Side-chain substitutions in a nanobody designed against a MafI family immunity protein

Target, a MafI family immunity protein from Actinomycetes: MTDADPLVRPLAEIVVELAWMLESSIDEDGEPRGAIKTLDWVAGVFDCLTADQRLRLIEVIAGIAAEAELGPRREFLEAFASDFGLAEEDDE

Starting binder, a 119-residue nanobody (VHH): EVQLVESGGGLVQPGGSLRLSCAASGFYFEHSSLSWVRQAPGKGLEWIGRINYWGRTRYNPSLKSLVTISRDNSKNTLYLQMNSLRAEDTATYYCARGGSSSVEYLSIWGQGTTVTVSS

Predicted structure:
């Protein structure tokens, strides 16, 4: 069954959007320590996922990234899985 | 105030290796994503790669096998290791704050260090 849980996609969208807002604030004059601590906490929650849950979330986030406009946000979404520890860093 | 200063450039023979350094001051280095960018003579800017505040890297696919970016937060220093250098790698190399491969979104550029690859 392709992702039939209707909550997964909207919740993933909320998570990546809030993460993007925090990430965007790091490059500005805002306070970067709070944003980085929150992003670190998000990555830590992903450590609790099973392998199957990680694969499912990676796929959902890839779909979100594919729909995004070209630019820094799409670049962030495309790197999200590896940067946040959902996927192994691509090393070729 | 806020400053990035590149060093380590010079003349290298083809096939050689070189490590560039970028010393940072005036901002929270350990909380920043940082990029390396280069500009060959008469050419546009070419993003090489970035390292984020967690130490995760991404590279320009065309350069990925030739370069390694690292950081040392205790020294506020960003590094670029280049191997198997070729004449086309002759360029001015810049470090900049930010992680975007679209260089117009990067800020706080250094003055650059020049690498010349010639026999």
């Amino acid at each position: 069954m392709t992702d039939a849980d209707p909550l997964v996609r909207p919740l993933a969208e909320i998570v990546v959007e809030l993460a993007w807002m925090l990430e965007s604030s790091i490059d500005e004059d805002g306070e970067p320590r709070g944003a980085i601590k929150t992003l670190d906490w998000v990555a830590g929650v992903f450590d609790c996922l099973t392998a199957d849950q990680r694969l499912r979330l990676i796929e959902v986030i890839a779909g979100i990234a594919a729909e995004a406009e070209l630019g820094p946000r799409r670049e962030f979404l495309e790197a999200f899985a590896s940067d946040f520890g959902l996927a192994e860093e691509d090393d070729e | 105030e806020v400053q990035l200063v590149e060093s380590g450039g010079g003349l290298v023979q083809p096939g050689g290796s070189l490590r560039l350094s970028c010393a940072a001051s005036g901002f929270y280095f350990e909380h920043s994503s940082l990029s390396w960018v280069r500009q060959a003579p008469g050419k546009g800017l070419e993003w090489i790669g970035r390292i984020n505040y967690w130490g995760r890297t991404r590279y320009n696919p065309s350069l990925k096998s030739l370069v390694t970016i690292s950081r040392d937060n205790s020294k506020n220093t960003l590094y670029l290791q280049m191997n198997s250098l070729r004449a086309e790698d002759t360029a001015t190399y810049y470090c900049a704050r930010g992680g975007s491969s679209s260089v117009e979104y990067l800020s706080i550029w250094g003055q650059g260090t020049t690498v010349t690859v010639s026999s």

The site was largely helical and rich in acidic residues. In the starting model, the binder's CDR1 lay against target P32, R33 and I36. CDR2 covered the target's hydrophobic I26, I36, L39, A43 and F84 and the acidic E23, D40 and D83, while CDR3 met target P72 and E75. Residues are numbered sequentially along each chain, without an antibody numbering scheme.

All structures and binding outcomes reported here were predicted computationally, not measured. Each trial made one or more substitutions in the incumbent, the best binder up to that point, and was compared with it.

Trial 1. The binder was altered by R56→T/Y105→W. R56 in CDR2 had hydrogen-bonded to the backbone of target S82 and rested against D83, while Y105 in CDR3 had contacted target P72. The predicted grip was greatly loosened, and the starting design remained the incumbent. No reliable complex was obtained. Threonine may have been too short to replace arginine, or tryptophan too bulky, but the effects were not separated.

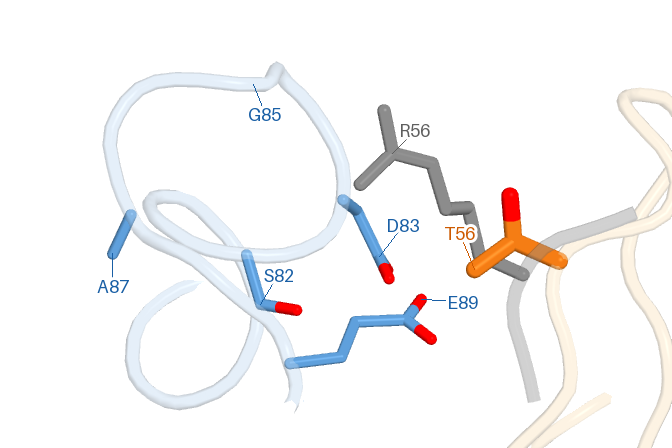
The R56→T substitution, with the old side chain in gray, the new one in orange and target S82, D83, G85, A87 and E89 in blue. Throughout, dashed lines are the polar contacts of just the one model drawn; the description keeps to bonds found in a majority of the models.

Trial 2. S100→G replaced a CDR3 serine that hydrogen-bonded to target E75. Modelled engagement of the target waned sharply, and the variant was dropped. It could not be placed with confidence. Glycine lacks the hydroxyl and makes a loop more flexible, either of which could have weakened the hold on E75.

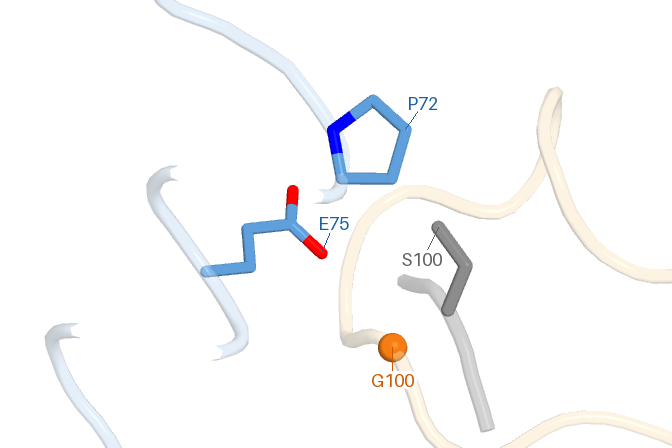
Binder S100→G beside target P72 and E75.

Trial 3. W54→I changed the CDR2 tryptophan that lay across target L39, D40, A43, D83 and F84. Put simply, the binder was predicted to stick far less tightly, and W54 stayed. The binding geometry became uncertain. Isoleucine is also hydrophobic, but probably could not cover the surface spanned by the broad, flat indole.

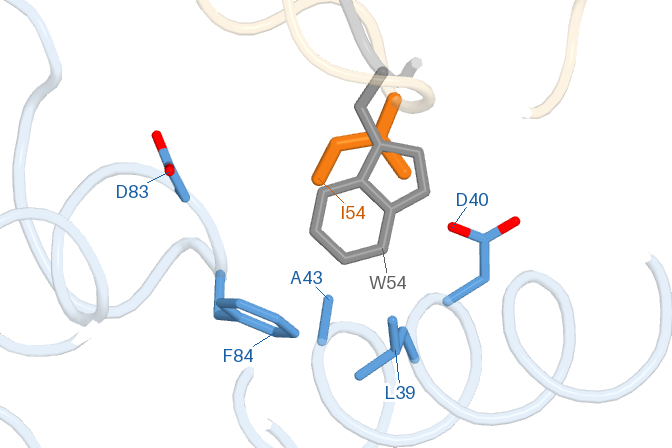
Binder W54→I with target L39, D40, A43, D83 and F84.

Trial 4. R58→N shortened a CDR2 side chain that leaned on target A79. Incorporating it greatly reduced the expected affinity, so the incumbent stood. No dependable pose emerged. The A79 contact hardly explained so large an effect, although losing a long, positively charged side chain near acidic target residues may have contributed.

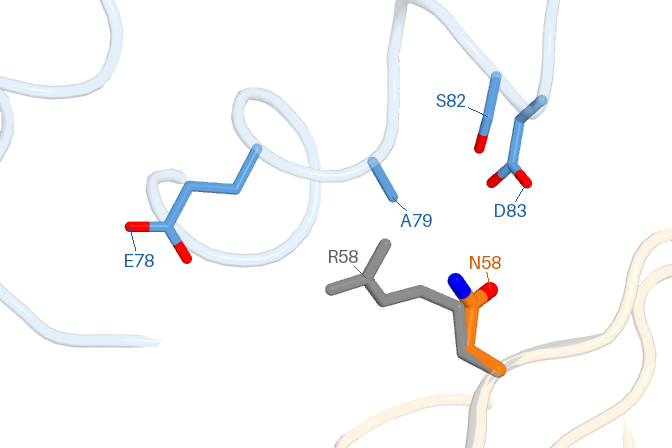
The R58→N variant laid onto the earlier design's pose, with target E78, A79, S82 and D83.

Trial 5. G99→S added a side chain at a CDR3 position that only grazed target E75. Computational assessment suggested better binding, and the variant became the incumbent. S99 made only marginal contact with target E23, which did not account for the gain. Replacing glycine may have steadied the loop.

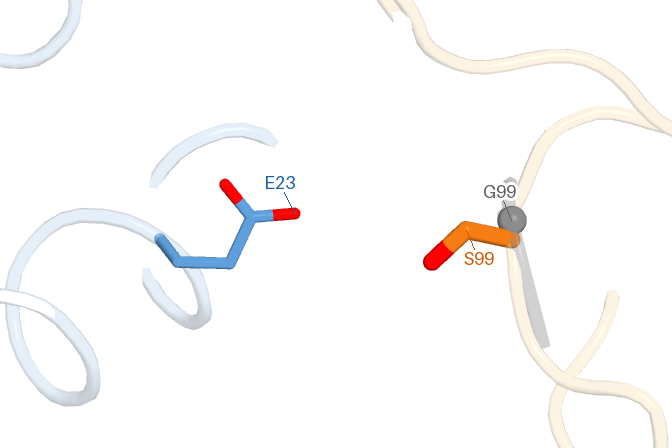
Binder G99→S and target E23.

Trial 6. R50→Y/R97→S replaced two arginines: R50 in CDR2 formed a salt bridge with target D83, and R97 in CDR3 just reached target D27. The change seemed to hurt predicted binding severely and was discarded. The model gave no trustworthy placement. Removing positive charge opposite an acidic surface was a plausible cause, though this trial could not divide the loss between the substitutions.

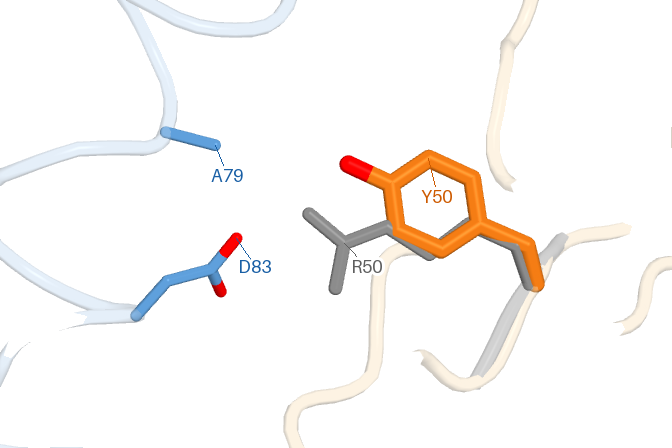
R50→Y in the variant laid onto the earlier design's pose, with target A79 and D83.

Trial 7. S100→L put a larger, nonpolar residue in place of the serine bonded to target E75. The binder's computed grip was thereby much loosened, and serine was retained. New contacts could not be assigned reliably. Glycine and leucine differ widely in size but both lack a hydroxyl, which pointed to the lost hydrogen bond as a shared cause.

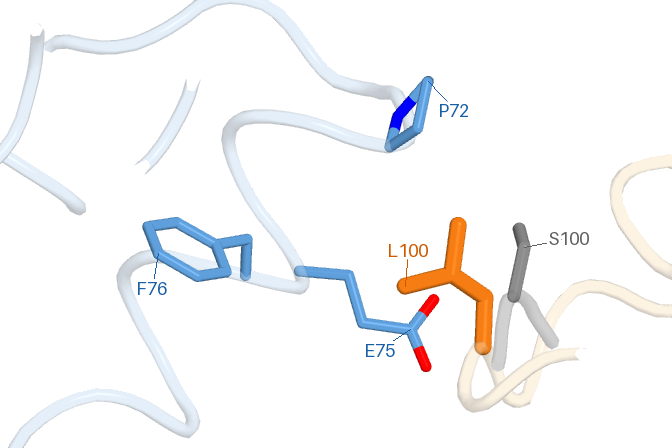
Binder S100→L near target P72, E75 and F76.

Trial 8. Y53→F removed the hydroxyl from a CDR2 tyrosine that hydrogen-bonded to target E23 and nestled against E23, I26 and I36. Predicted engagement fell steeply, leaving the incumbent in place. No convincing bound arrangement was found. Because the ring was preserved, the bond to E23 was the likeliest missing element.

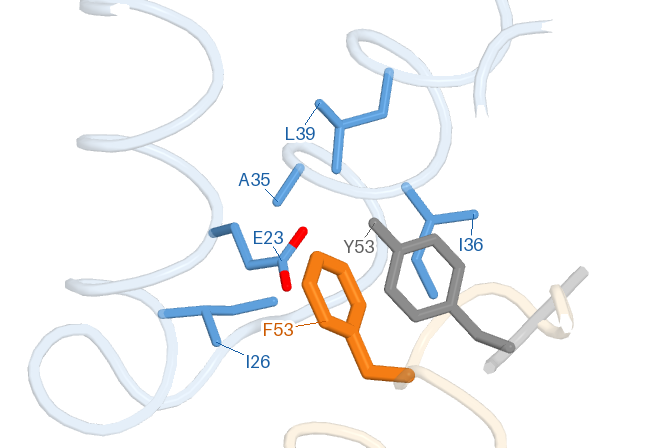
Binder Y53→F among target E23, I26, A35, I36 and L39.

Trial 9. H31→K/W54→K introduced two lysines. H31 in CDR1 had touched target P32, R33 and I36, and W54 had covered target L39, D40, D83 and F84. The binder was expected to stick much less tightly, and neither substitution was kept. Its pose was unresolved. Added positive charge apparently did not make up for lost ring packing; given trial 3, removing W54 could have sufficed, and the effect of K31 remained unknown.

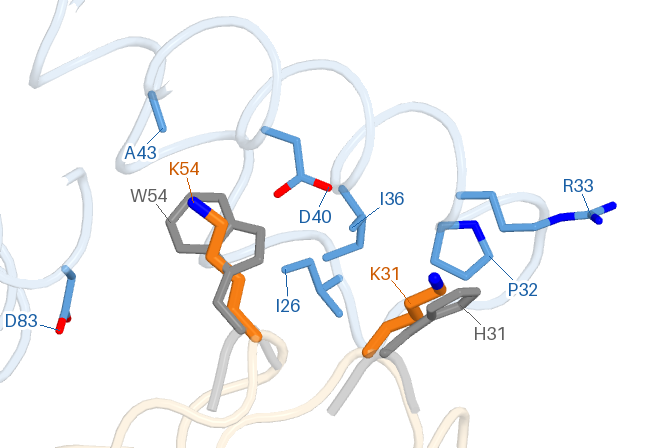
Binder H31→K/W54→K with target I26, P32, R33, I36, D40, A43 and D83.

Trial 10. S100→T added a methyl group to the serine that hydrogen-bonded to target E75. Incorporating it boosted predicted affinity, and it was carried forward with S99. T100 kept the hydrogen bond and also rested against target P72. Unlike glycine or leucine, threonine retained the hydroxyl, and its small extra nonpolar surface probably suited the proline ring.

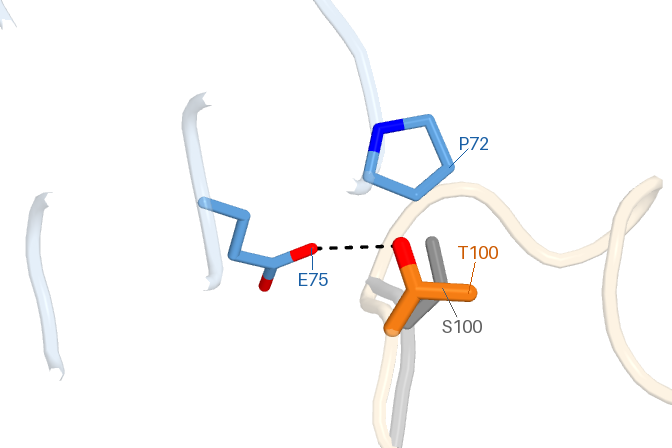
Binder S100→T beside target P72 and E75.

Trial 11. Y53→F was tested again, now alongside T100, with the tyrosine still bonded to target E23 and touching I26 and I36. The calculation suggested poorer binding, so Y53 remained. This time a pose was available: F53 contacted target I26, I36 and L39 but no longer E23. The penalty was milder than in trial 8, yet again implied that hydrophobic contact did not replace the hydrogen bond.

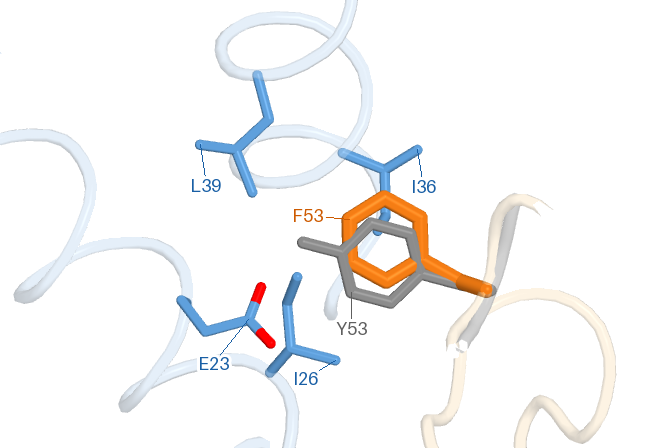
Binder Y53→F with target E23, I26, I36 and L39.

Trial 12. S102→N altered a CDR3 serine that scarcely contacted target E75. In the prediction, the change seemed to hurt badly, and it was not adopted. N102 lay against target P72, and binder Y28 gained contact with target E31. These added contacts did not explain the loss.

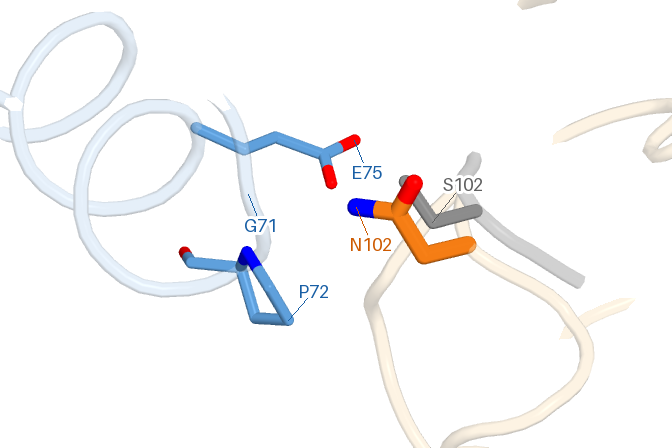
Binder S102→N near target G71, P72 and E75.

Trial 13. The binder was altered by W54→E, where the tryptophan contacted target L39, D40, D83 and F84 and now also hydrogen-bonded to D40. Its modelled grip was drastically loosened, and the incumbent held. The variant had no well-defined binding mode. Glutamate probably both sacrificed hydrophobic coverage and was repelled by target D40 and D83.

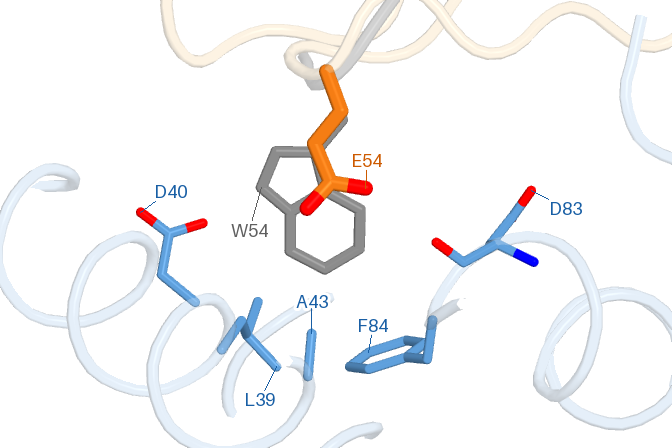
The W54→E variant laid onto the earlier design's pose, with target L39, D40, A43, D83 and F84.

Trial 14. R97→N replaced an arginine that by now lay against target D27, forming a salt bridge to its side chain and a hydrogen bond to its backbone. Computed engagement waned sharply, and R97 was kept. The complex could not be modelled with confidence. Asparagine, being neutral, could not form the salt bridge and was probably too short to reach the backbone.

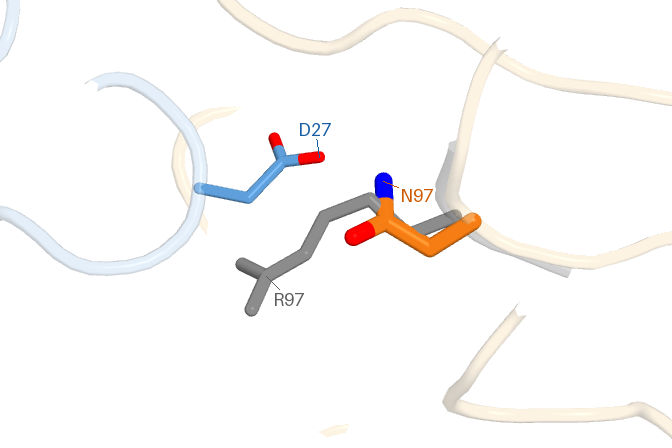
Binder R97→N and target D27.

Trial 15. H31→Y enlarged the CDR1 ring that sat against target P32, R33 and I36. Put simply, it made the binder stick more tightly in the prediction, and the variant became the incumbent. Y31 touched the same residues, while binder R56 gained a salt bridge with target E89. Either a closer fit of the ring or that separate charge pair could have supplied the benefit.

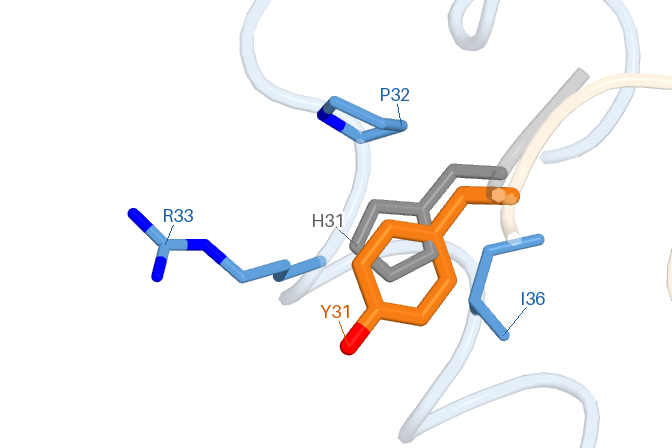
Binder H31→Y with target P32, R33 and I36.

Trial 16. W54→Y exchanged one aromatic residue for another where tryptophan spanned target L39, D40, A43, D83 and F84 and hydrogen-bonded to D40. Incorporating it strongly reduced expected affinity, and it was rejected. Y54 hydrogen-bonded to the backbone of target L39 and D40 and touched D40, but lost A43, D83 and F84. With the isoleucine and glutamate results, this suggested that the breadth of the indole mattered most.

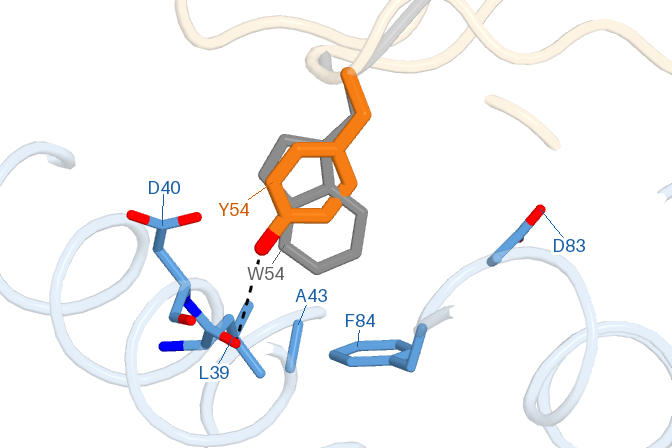
Binder W54→Y among target L39, D40, A43, D83 and F84.

Trial 17. Y31→S/S33→I changed two CDR1 residues: Y31 contacted target P32, R33 and I36, whereas S33 only brushed target E23. Modelling suggested better binding, and both substitutions entered the incumbent. S31 retained only the P32 contact, I33 settled against target E23, and binder Y53 gained contact with target L39. Improved packing around I33 and Y53 may have outweighed the lost ring, but neither substitution was tested alone.

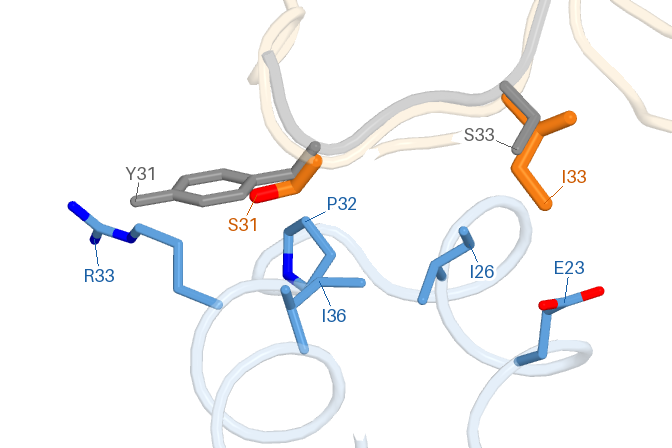
Binder Y31→S/S33→I with target E23, I26, P32, R33 and I36.

Trial 18. Y53→W enlarged the residue that hydrogen-bonded to target E23 and fitted against E23, I26, I36 and L39. The change seemed to hurt computed binding greatly, and tyrosine was retained. W53 kept those packing partners but hydrogen-bonded to target D40 instead of E23, and binder R97 lost its salt bridge and packing with target D27. The bulkier ring may have shifted the binder, compounding the loss of the E23 bond also seen with phenylalanine.

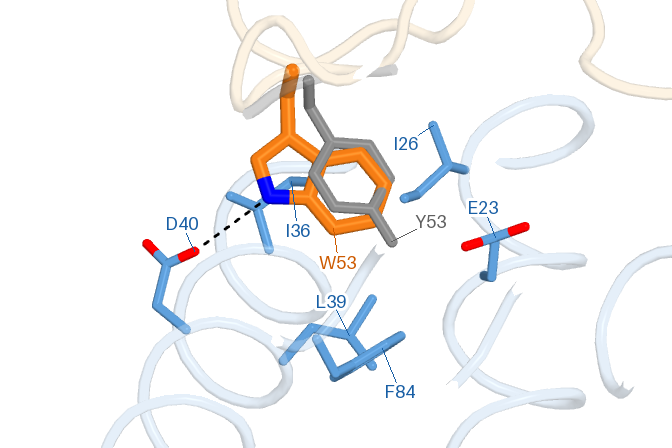
Binder Y53→W with target E23, I26, I36, L39, D40 and F84.

Trial 19. The binder was altered by S102→H, at the serine in glancing contact with target E75. Its predicted grip stayed about as it was, and the incumbent was unchanged. H102 contacted target G71 and E75 without evident benefit. Since histidine was tolerated, size alone was unlikely to explain the asparagine result in trial 12.

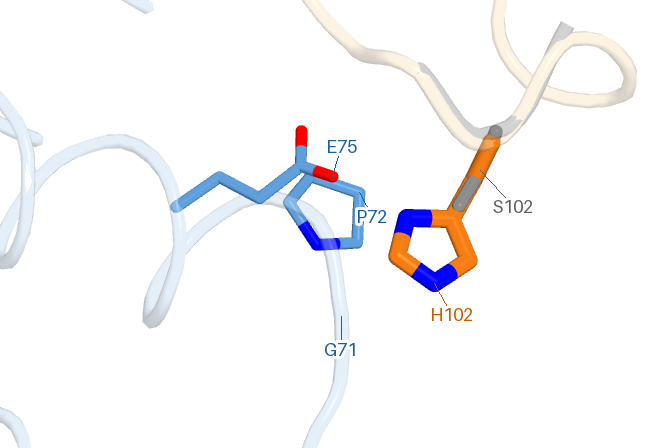
Binder S102→H near target G71, P72 and E75.

The best design overall was that of trial 17, which differed from the start by H31→S/S33→I/G99→S/S100→T. It was predicted to bind far better than the starting design, and its interface was modelled with confidence.

Final binder: EVQLVESGGGLVQPGGSLRLSCAASGFYFESSILSWVRQAPGKGLEWIGRINYWGRTRYNPSLKSLVTISRDNSKNTLYLQMNSLRAEDTATYYCARGSTSSVEYLSIWGQGTTVTVSS

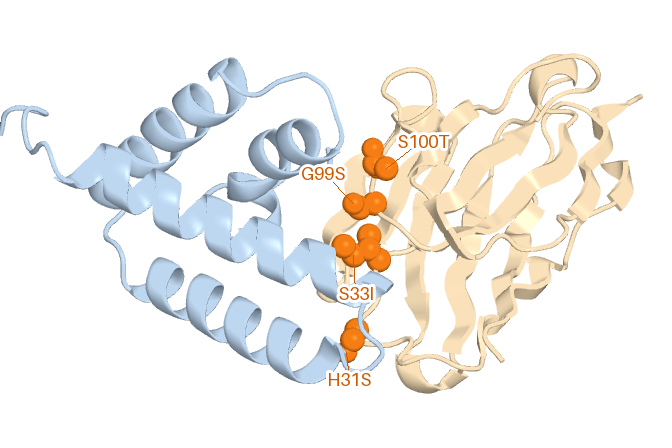
The whole final complex, with the target in pale blue, the binder in pale orange and the side chains that differ from the start as orange spheres.

Taken together, the predictions favored an aromatic core in CDR2. Binder position 54 called for tryptophan, which spanned the target surface from L39 and A43 to D83 and F84 and hydrogen-bonded to D40. Position 53 called for tyrosine, with its ring against target I26, I36 and L39 and its hydroxyl bonded to E23.

Around this core, the models favored arginines facing the target's acids. In the final complex, binder R58 paired with target E78 and binder R97 with target D27, and replacing either with asparagine was very costly. Binder R50 and R56, which engaged target D83 and S82, also appeared worth keeping, as did Y105 against target P72, although these were changed only in paired substitutions.

In CDR3, the preference was for a small hydroxyl-bearing residue at position 100, best met by threonine, which reached both E75 and P72 of the target. Serine was preferred to glycine at binder position 99. CDR1 appeared more adaptable: tyrosine outperformed histidine at position 31, yet serine there combined with isoleucine at 33 did better still.

The predictions argued against exchanging binder Y53 or W54 even for other aromatics, removing interface arginines, losing the hydroxyl at position 100, or placing asparagine at 102. Additional contacts alone were no assurance of better predicted binding.